How can an antibody grip a site that mixes charged side chains with small nonpolar patches and exposed loop backbone? Charges are costly to bury without a partner, while nonpolar surfaces favor a close-fitting cover. This bacterial DUF1737 domain-containing protein presents both side by side.

Target sequence: MADAPLTYRLLTGPDDHAFCQRVSDAIAEGYVLYGSPSVTSNGGQVIAAQAVVLPGFNATVGSESAQ

Starting antibody Fv: VH: QVQLVQSGAEVKKPGASVKVSCKASGYTFTDSLIHWVRQAPGQGLEWMGYIAPYSGHTSYHQNFKDRVTMTRDTSISTAYMELSRLRSDDTAVYYCARTSYSGGRKIGMAIWGQGTTVTVSS VL: DIVMSQSPSSLSASVGDRVTITCKSSQSLYSSSIEKELLAWYQQKPGKSPKLLIYWASNRESGVPDRFSGSGSGTDFTLTISSLQPEDFATYYCQQLGRPSTFGQGTKLEIK

In silico complex, binder last:
């Protein structure tokens, strides 16, 4: 089988500059944000999460040309 | 087995349009972006843009966005690149290539079409 | 656009030589999203399509001889051919994989 992209990714990490950079880098690679970010606590550390998707590979996201 | 096969050479006059085809086989056509890259005689590679075949979503380099149209027909696993208002400096070999992945992350383009020579001359 | 600058533009070398080609980008190519350098190297022989040699700056594509290696990070990258063979006569390109994608201008390698 031919290789294929991850069309969905859940990016996670501490609530810091590095996490923001990780999300920013995914956007630069062509992903778009999917949904609101989430946060939780991990034993005194805030963990953030942001889903991203590749437009044009999912019927519910990037559907402007779906006709 | 994975391959991209392009349409044959074209000779055009300035002001005309050209449409190059790129037929994919050996993989699921809608799983990868198709890029178009051109190379003028004796020159380097110039990225023109891509199409996401699942939806038809496109992204064009600003140098081409007013003259290029990229489309596809998923029923025959074929991508197309049309360049309008041709000039003599559009003479080049035009390649299609697909994005390749490792662990779902892009690595570059391991599969290229054979190239289509487009000559624009008066 | 991220500008990709290759050097040298051309070089001549003998079979068996160690050859180094460099590529510099106008901004960092490191993606913390995938923890990889978004940099690929291609070989192109006259009349042929480009062939992927190296991806993520240092990973050799399947079927590529181990005399080809890539290194570097951030903005500075190097392709090395450890013992040049006659079949290595070609033009070499680096590519950054952001959007829009861009190629270096190429390095033509001639065998003496």
């Amino acid at each position: 089988m031919a290789d294929a992209p991850l069309t969905y990714r859940l990016l996670t990490g501490p609530d810091d500059h590095a996490f923001c950079q990780r999300v920013s880098d995914a956007i630069a690679e062509g992903y778009v944000l999917y949904g609101s970010p989430s946060v939780t606590s991990n034993g005194g550390q805030v963990i953030a999460a942001q889903a991203v998707v590749l437009p044009g590979f999912n019927a519910t996201v990037g559907s402007e040309s779906a006709q | 087995q994975v391959q991209l096969v392009q349409s044959g050479a074209e000779v055009k006059k300035p002001g005309a349009s050209v449409k190059v085809s790129c037929k994919a086989s050996g993989y699921t056509f809608t799983d990868s972006l198709i890029h178009w890259v051109r190379q003028a005689p004796g020159q380097g590679l110039e990225w023109m843009g891509y199409i996401a075949p699942y939806s038809g979503h496109t992204s064009y380099h600003q140098n081409f966005k007013d003259r290029v149209t990229m489309t596809r027909d998923t029923s025959i696993s074929t991508a197309y690149m049309e360049l309008s208002r041709l000039r003599s400096d559009d003479t080049a070999v035009y390649y299609c290539a697909r994005t390749s992945y490792s662990g779902g992350r892009k690595i570059g383009m391991a599969i290229w079409g054979q190239g289509t020579t487009v000559t624009v001359s008066s | 656009d991220i500008v990709m600058s290759q050097s040298p533009s051309s070089l001549s070398a003998s079979v068996g030589d160690r050859v180094t080609i460099t590529c510099k980008s106008s901004q960092s190519l490191y993606s913390s999203s995938i923890e990889k350098e978004l940099l690929a190297w291609y070989q192109q022989k006259p009349g042929k399509s480009p062939k992927l040699l190296i991806y993520w700056a240092s990973n050799r594509e399947s079927g590529v001889p181990d005399r080809f290696s890539g290194s570097g990070s951030g903005t500075d990258f190097t392709l090395t051919i450890s013992s040049l063979q006659p079949e290595d006569f070609a033009t070499y390109y680096c590519q950054q994989l952001g959007r829009p994608s861009t190629f270096g201008q190429g390095t033509k390698l001639e065998i003496k």

All structures and effects described here come from computational prediction, and none has been measured. Residues are numbered sequentially along each chain. Each mutant is made from, and compared with, the current lead, initially the starting design.

## Heavy T30->V

Heavy T30, in CDR-H1, only grazes target F57, so what does valine do there? Predicted binding is essentially unchanged, and the mutation is not kept. Valine grazes the same residue, probably too lightly for the swap of hydroxyl for methyl to matter.

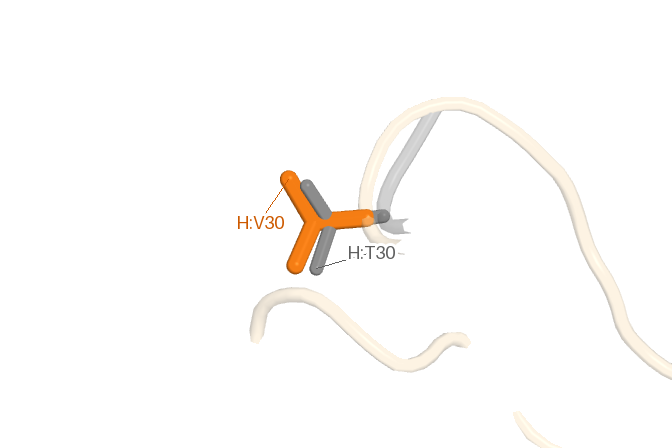
Heavy T30->V, with the old side chain gray and the new one orange; target residues, blue in close-ups, are too distant to be drawn here. Dashes in these pictures mark polar contacts in a single prediction; the discussion ignores those that don't recur across predictions.

## Heavy S32->Y

What if heavy S32, which scarcely reaches target D3 and F57, becomes tyrosine? This mutant is predicted to bind better and becomes the current lead. The ring rests against target D3 and A4, probably spanning a gap that serine cannot. Other contacts shift too: heavy D31 leaves target A4, and heavy H57 meets target G56.

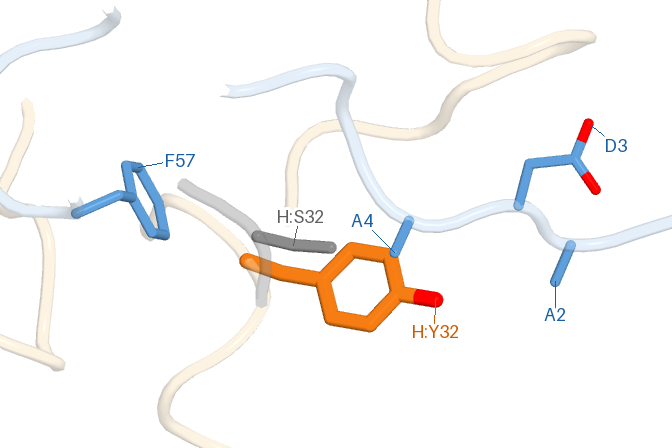
Heavy S32->Y with target A2, D3, A4 and F57.

## Light S33->Y

Light S33, in CDR-L1, hydrogen-bonds to target R9 and E29 and lies against D25 and A26. How does tyrosine fare in its place? The predicted loss is large, and serine stays. No reliable pose emerges, so the cause is uncertain, though the hydroxyl-tipped ring may not fit here.

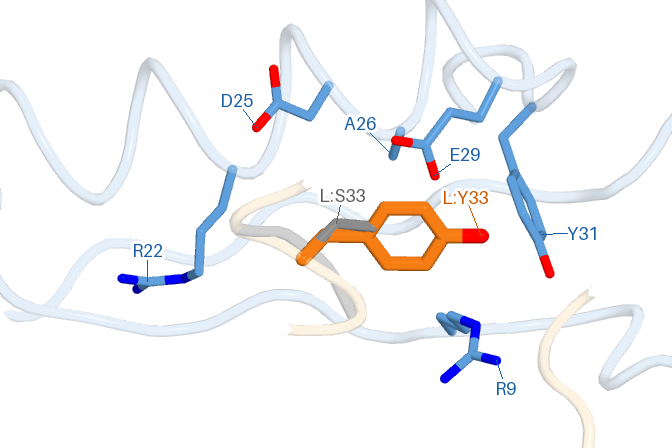
Light S33->Y with target R9, R22, D25, A26, E29 and Y31.

## Heavy Y101->K

In CDR-H3, heavy Y101 covers target D3, A4 and P5. What happens with lysine? Predicted affinity decreases sharply, and the current lead stands. The complex cannot be modelled with confidence, but a possible charge pair with target D3 appears to be no substitute for the ring's broad face.

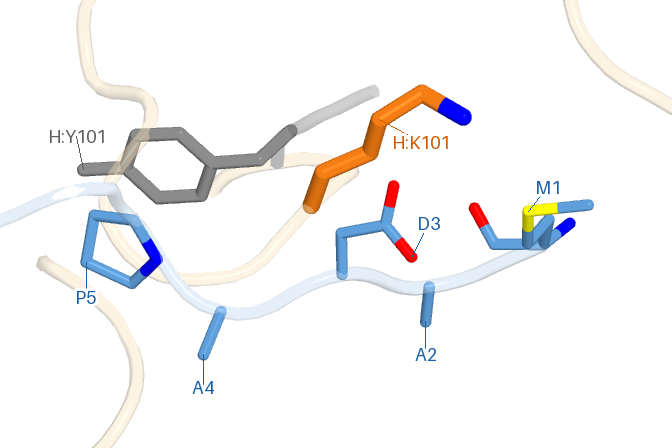
Heavy Y101->K laid onto the earlier design's pose, with target M1 through P5.

## Heavy Y101->I

How does isoleucine compare with heavy Y101 against that same stretch, target D3 to P5? It is predicted to impair binding severely, so tyrosine remains. Again there is no dependable pose. Hydrophobicity alone seems insufficient, and both substitutions suggest a need for a flat aromatic surface, a common partner for proline.

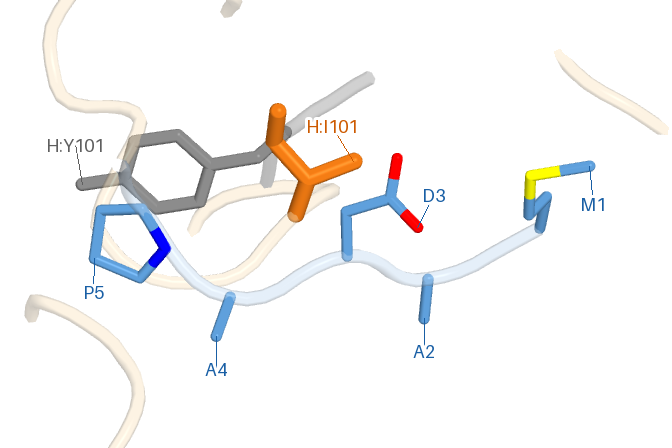
Heavy Y101->I laid onto the earlier design's pose, with target M1 through P5.

## Heavy G104->W

Heavy G104 shares a backbone hydrogen bond with target L6. What follows from putting tryptophan there? The result is a large predicted loss, and glycine is retained. The mutant's placement is uncertain. A close backbone approach may leave no room for an indole, or the loop may require glycine's flexibility.

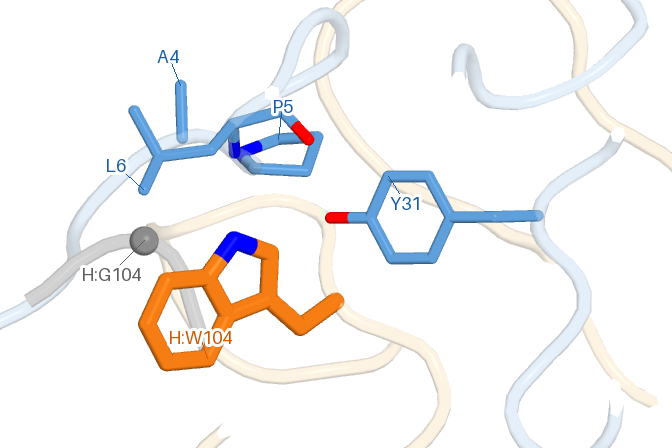
Heavy G104->W laid onto the earlier design's pose, with target A4, P5, L6 and Y31.

## Light S33->F

What does phenylalanine do in place of light S33, among target R9, D25, A26 and E29? Predicted affinity increases, making this mutant the current lead. The backbone hydrogen bond to target R9 survives, and the ring nestles against all four residues plus L11, Y31 and V52. Filling this partly nonpolar pocket probably outweighs losing serine's side-chain hydrogen bonds. Tyrosine differs only by a hydroxyl, which may lack room or a polar partner there.

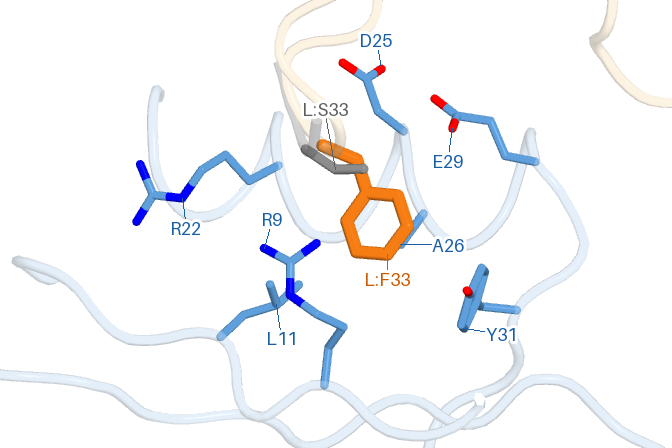
Light S33->F with target R9, L11, R22, D25, A26, E29 and Y31.

## Heavy Y54->N

Heavy Y54, in CDR-H2, lies along target G56 to A59. What is the effect of shrinking it to asparagine? Predicted affinity holds about level, and the current lead keeps tyrosine. Asparagine merely brushes target G56 and F57, suggesting that the ring contributes little despite its visible contacts.

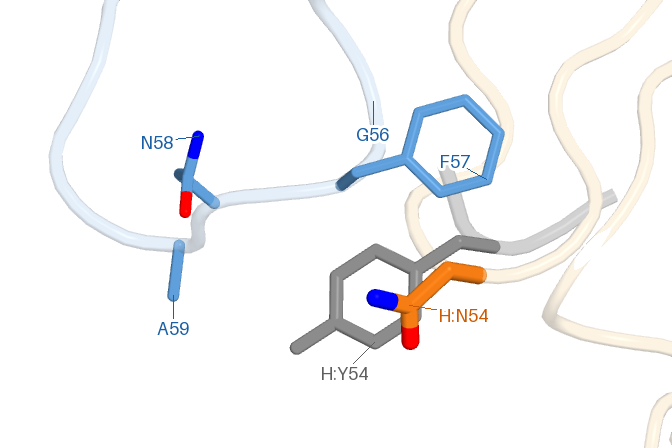
Heavy Y54->N with target G56, F57, N58 and A59.

## Heavy K106->L

Heavy K106 has only slight contact with target E29 in the current lead. How does leucine do? The mutant is predicted to bind worse and is set aside. Leucine finds no lasting contact. Heavy Y32 loses target D3 and heavy L33 loses target F57, although contacts form elsewhere. Lysine's attraction to this acidic region may matter more than its light touch suggests.

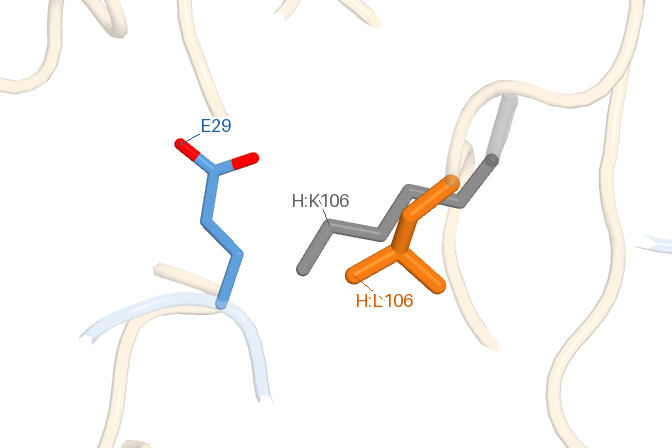
Heavy K106->L with target E29.

## Heavy Y32->R

Heavy Y32 now hydrogen-bonds to the backbone of target D3 and rests on D3, A4 and P5. What does arginine change? Predicted binding stays much the same, so tyrosine is kept. Arginine preserves the hydrogen bond and the contact with target A4, suggesting that reach and a polar tip can serve without a ring.

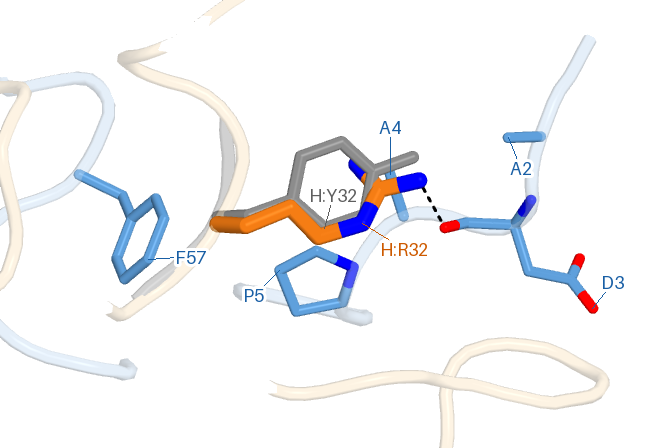
Heavy Y32->R with target A2, D3, A4, P5 and F57.

## Light G98->Y

Light G98, in CDR-L3, hardly meets target A28. What comes of giving it a tyrosine side chain? There is a predicted gain, and the mutation joins the current lead. The ring lies against target A28 and E29, probably covering helix surface that glycine leaves open.

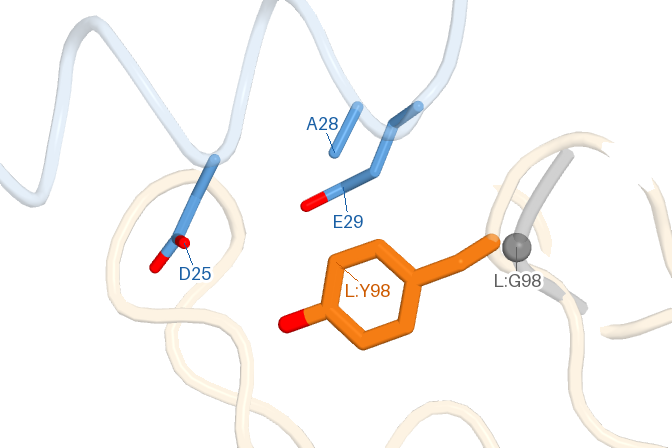
Light G98->Y with target D25, A28 and E29.

## Heavy H57->D

What if aspartate replaces heavy H57, which sits against target P55 and G56? Predicted affinity decreases, and histidine stays. Aspartate hydrogen-bonds to the backbone of target G56. Heavy Y50 and A52 gain contact with target P55, but heavy L33 and A52 lose target F57. The new interactions apparently do not repay the lost nonpolar packing.

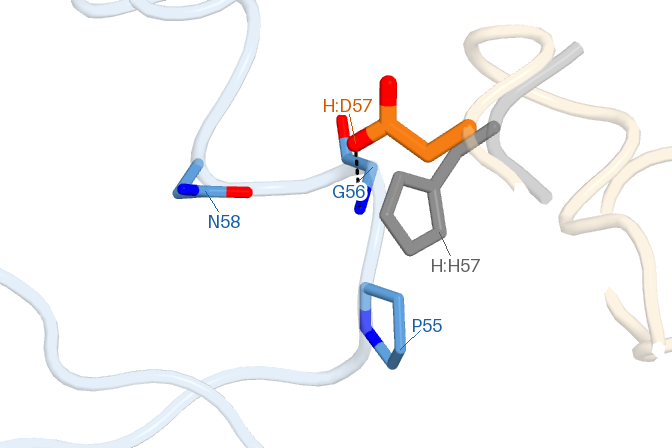
Heavy H57->D with target P55, G56 and N58.

## Light I34->S

Light I34 just skims target E29, so how does serine compare? The mutation is predicted to improve binding and is carried forward. Serine hydrogen-bonds to target E29, while light S32 loses contact with target R22. A hydroxyl probably suits the nearby carboxylate better than a hydrocarbon does.

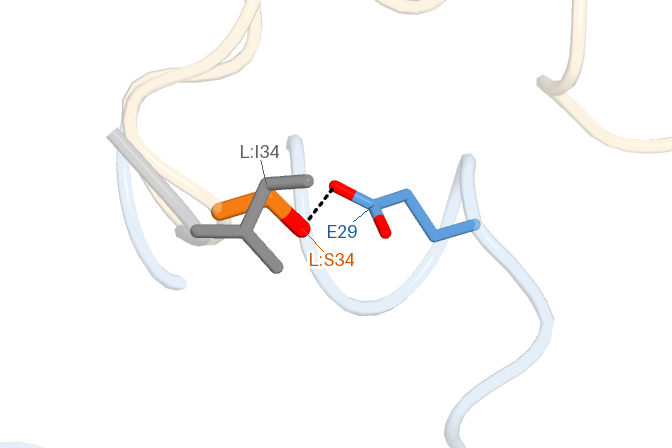
Light I34->S with target E29.

## Heavy S102->D

Heavy S102 sits at the fringe of target D3. What does aspartate bring? There is no clear predicted change, and the current lead stands. The two negative charges lie close together, while heavy Y32 gains a hydrogen bond to the backbone of target D3. These effects may offset each other, or water may screen the repulsion.

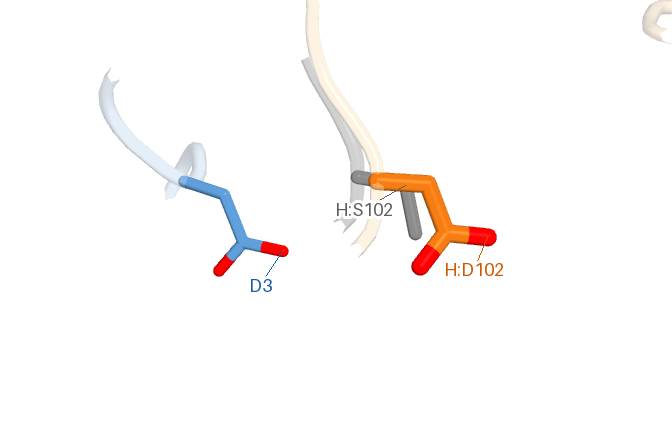
Heavy S102->D with target D3.

## Light F33->D

Light F33 contacts target R9, L11, D25, A26, E29, Y31 and V52. How does aspartate fare among them? It is predicted to impair binding, so phenylalanine remains. Aspartate forms a salt bridge with target R9 and still touches D25 and A26, but sits near E29 and gives up L11, Y31 and V52. Lost packing and charge repulsion probably outweigh the ion pair.

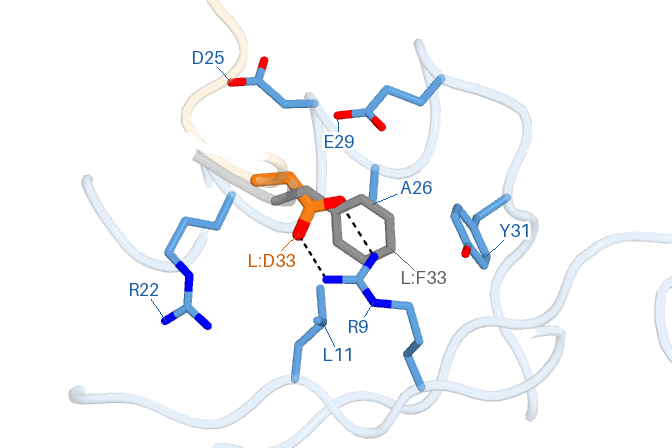
Light F33->D with target R9, L11, R22, D25, A26, E29 and Y31.

## Light Y98->F

What happens when light Y98, resting on target A28 and E29, becomes phenylalanine? Predicted affinity is about equal, and tyrosine is retained. Phenylalanine covers the same residues, so the ring, rather than the hydroxyl, seems to supply the benefit.

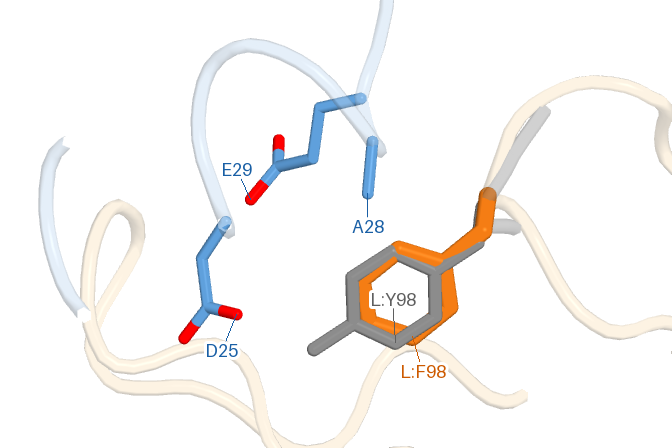
Light Y98->F with target D25, A28 and E29.

## The resulting design

Which design ranks highest overall? It combines heavy S32->Y with light S33->F/I34->S/G98->Y and is predicted to bind far better than the start, with a confidently modelled interface.

Final sequence: VH: QVQLVQSGAEVKKPGASVKVSCKASGYTFTDYLIHWVRQAPGQGLEWMGYIAPYSGHTSYHQNFKDRVTMTRDTSISTAYMELSRLRSDDTAVYYCARTSYSGGRKIGMAIWGQGTTVTVSS VL: DIVMSQSPSSLSASVGDRVTITCKSSQSLYSSFSEKELLAWYQQKPGKSPKLLIYWASNRESGVPDRFSGSGSGTDFTLTISSLQPEDFATYYCQQLYRPSTFGQGTKLEIK

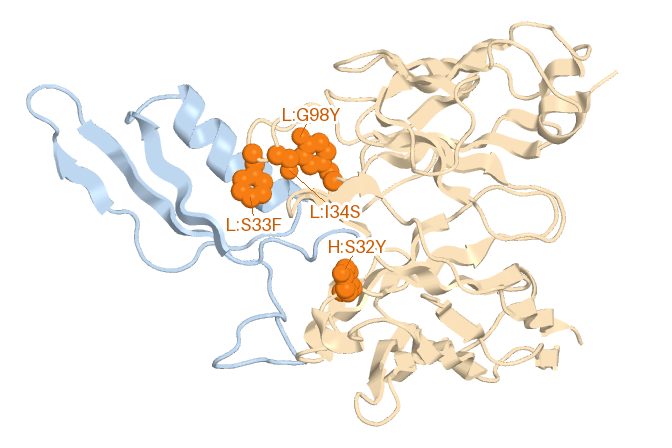
The whole final complex, with the target pale blue, the binder pale orange and the side chains that differ from the start as orange spheres.

## What this target wants

What do the predictions favor in a binder? Around the target's helix, they favor phenylalanine at light 33, reaching target L11, Y31 and V52, and tyrosine or phenylalanine at light 98, over target A28 and E29. Small hydroxyl groups partner the acids: light S31 and S34 bond to target E29, and light S32 to target D25. Lysine is preferred to leucine at heavy 106, beside target E29.

Along the target's N-terminal loop, they strongly favor keeping the ring of heavy Y101 and the glycine at heavy 104, and they prefer a long side chain with a polar tip, tyrosine or arginine, at heavy 32. At target P55 to F57, they favor preserving the packing of heavy L33, A52 and H57. Heavy 30, 54 and 102 tolerate the substitutions tried.

The predictions argue against tyrosine at light 33, lysine or isoleucine at heavy 101, and tryptophan at heavy 104. They also discourage aspartate at light 33 or heavy 57, where a new polar contact comes at the price of a well-fitted ring.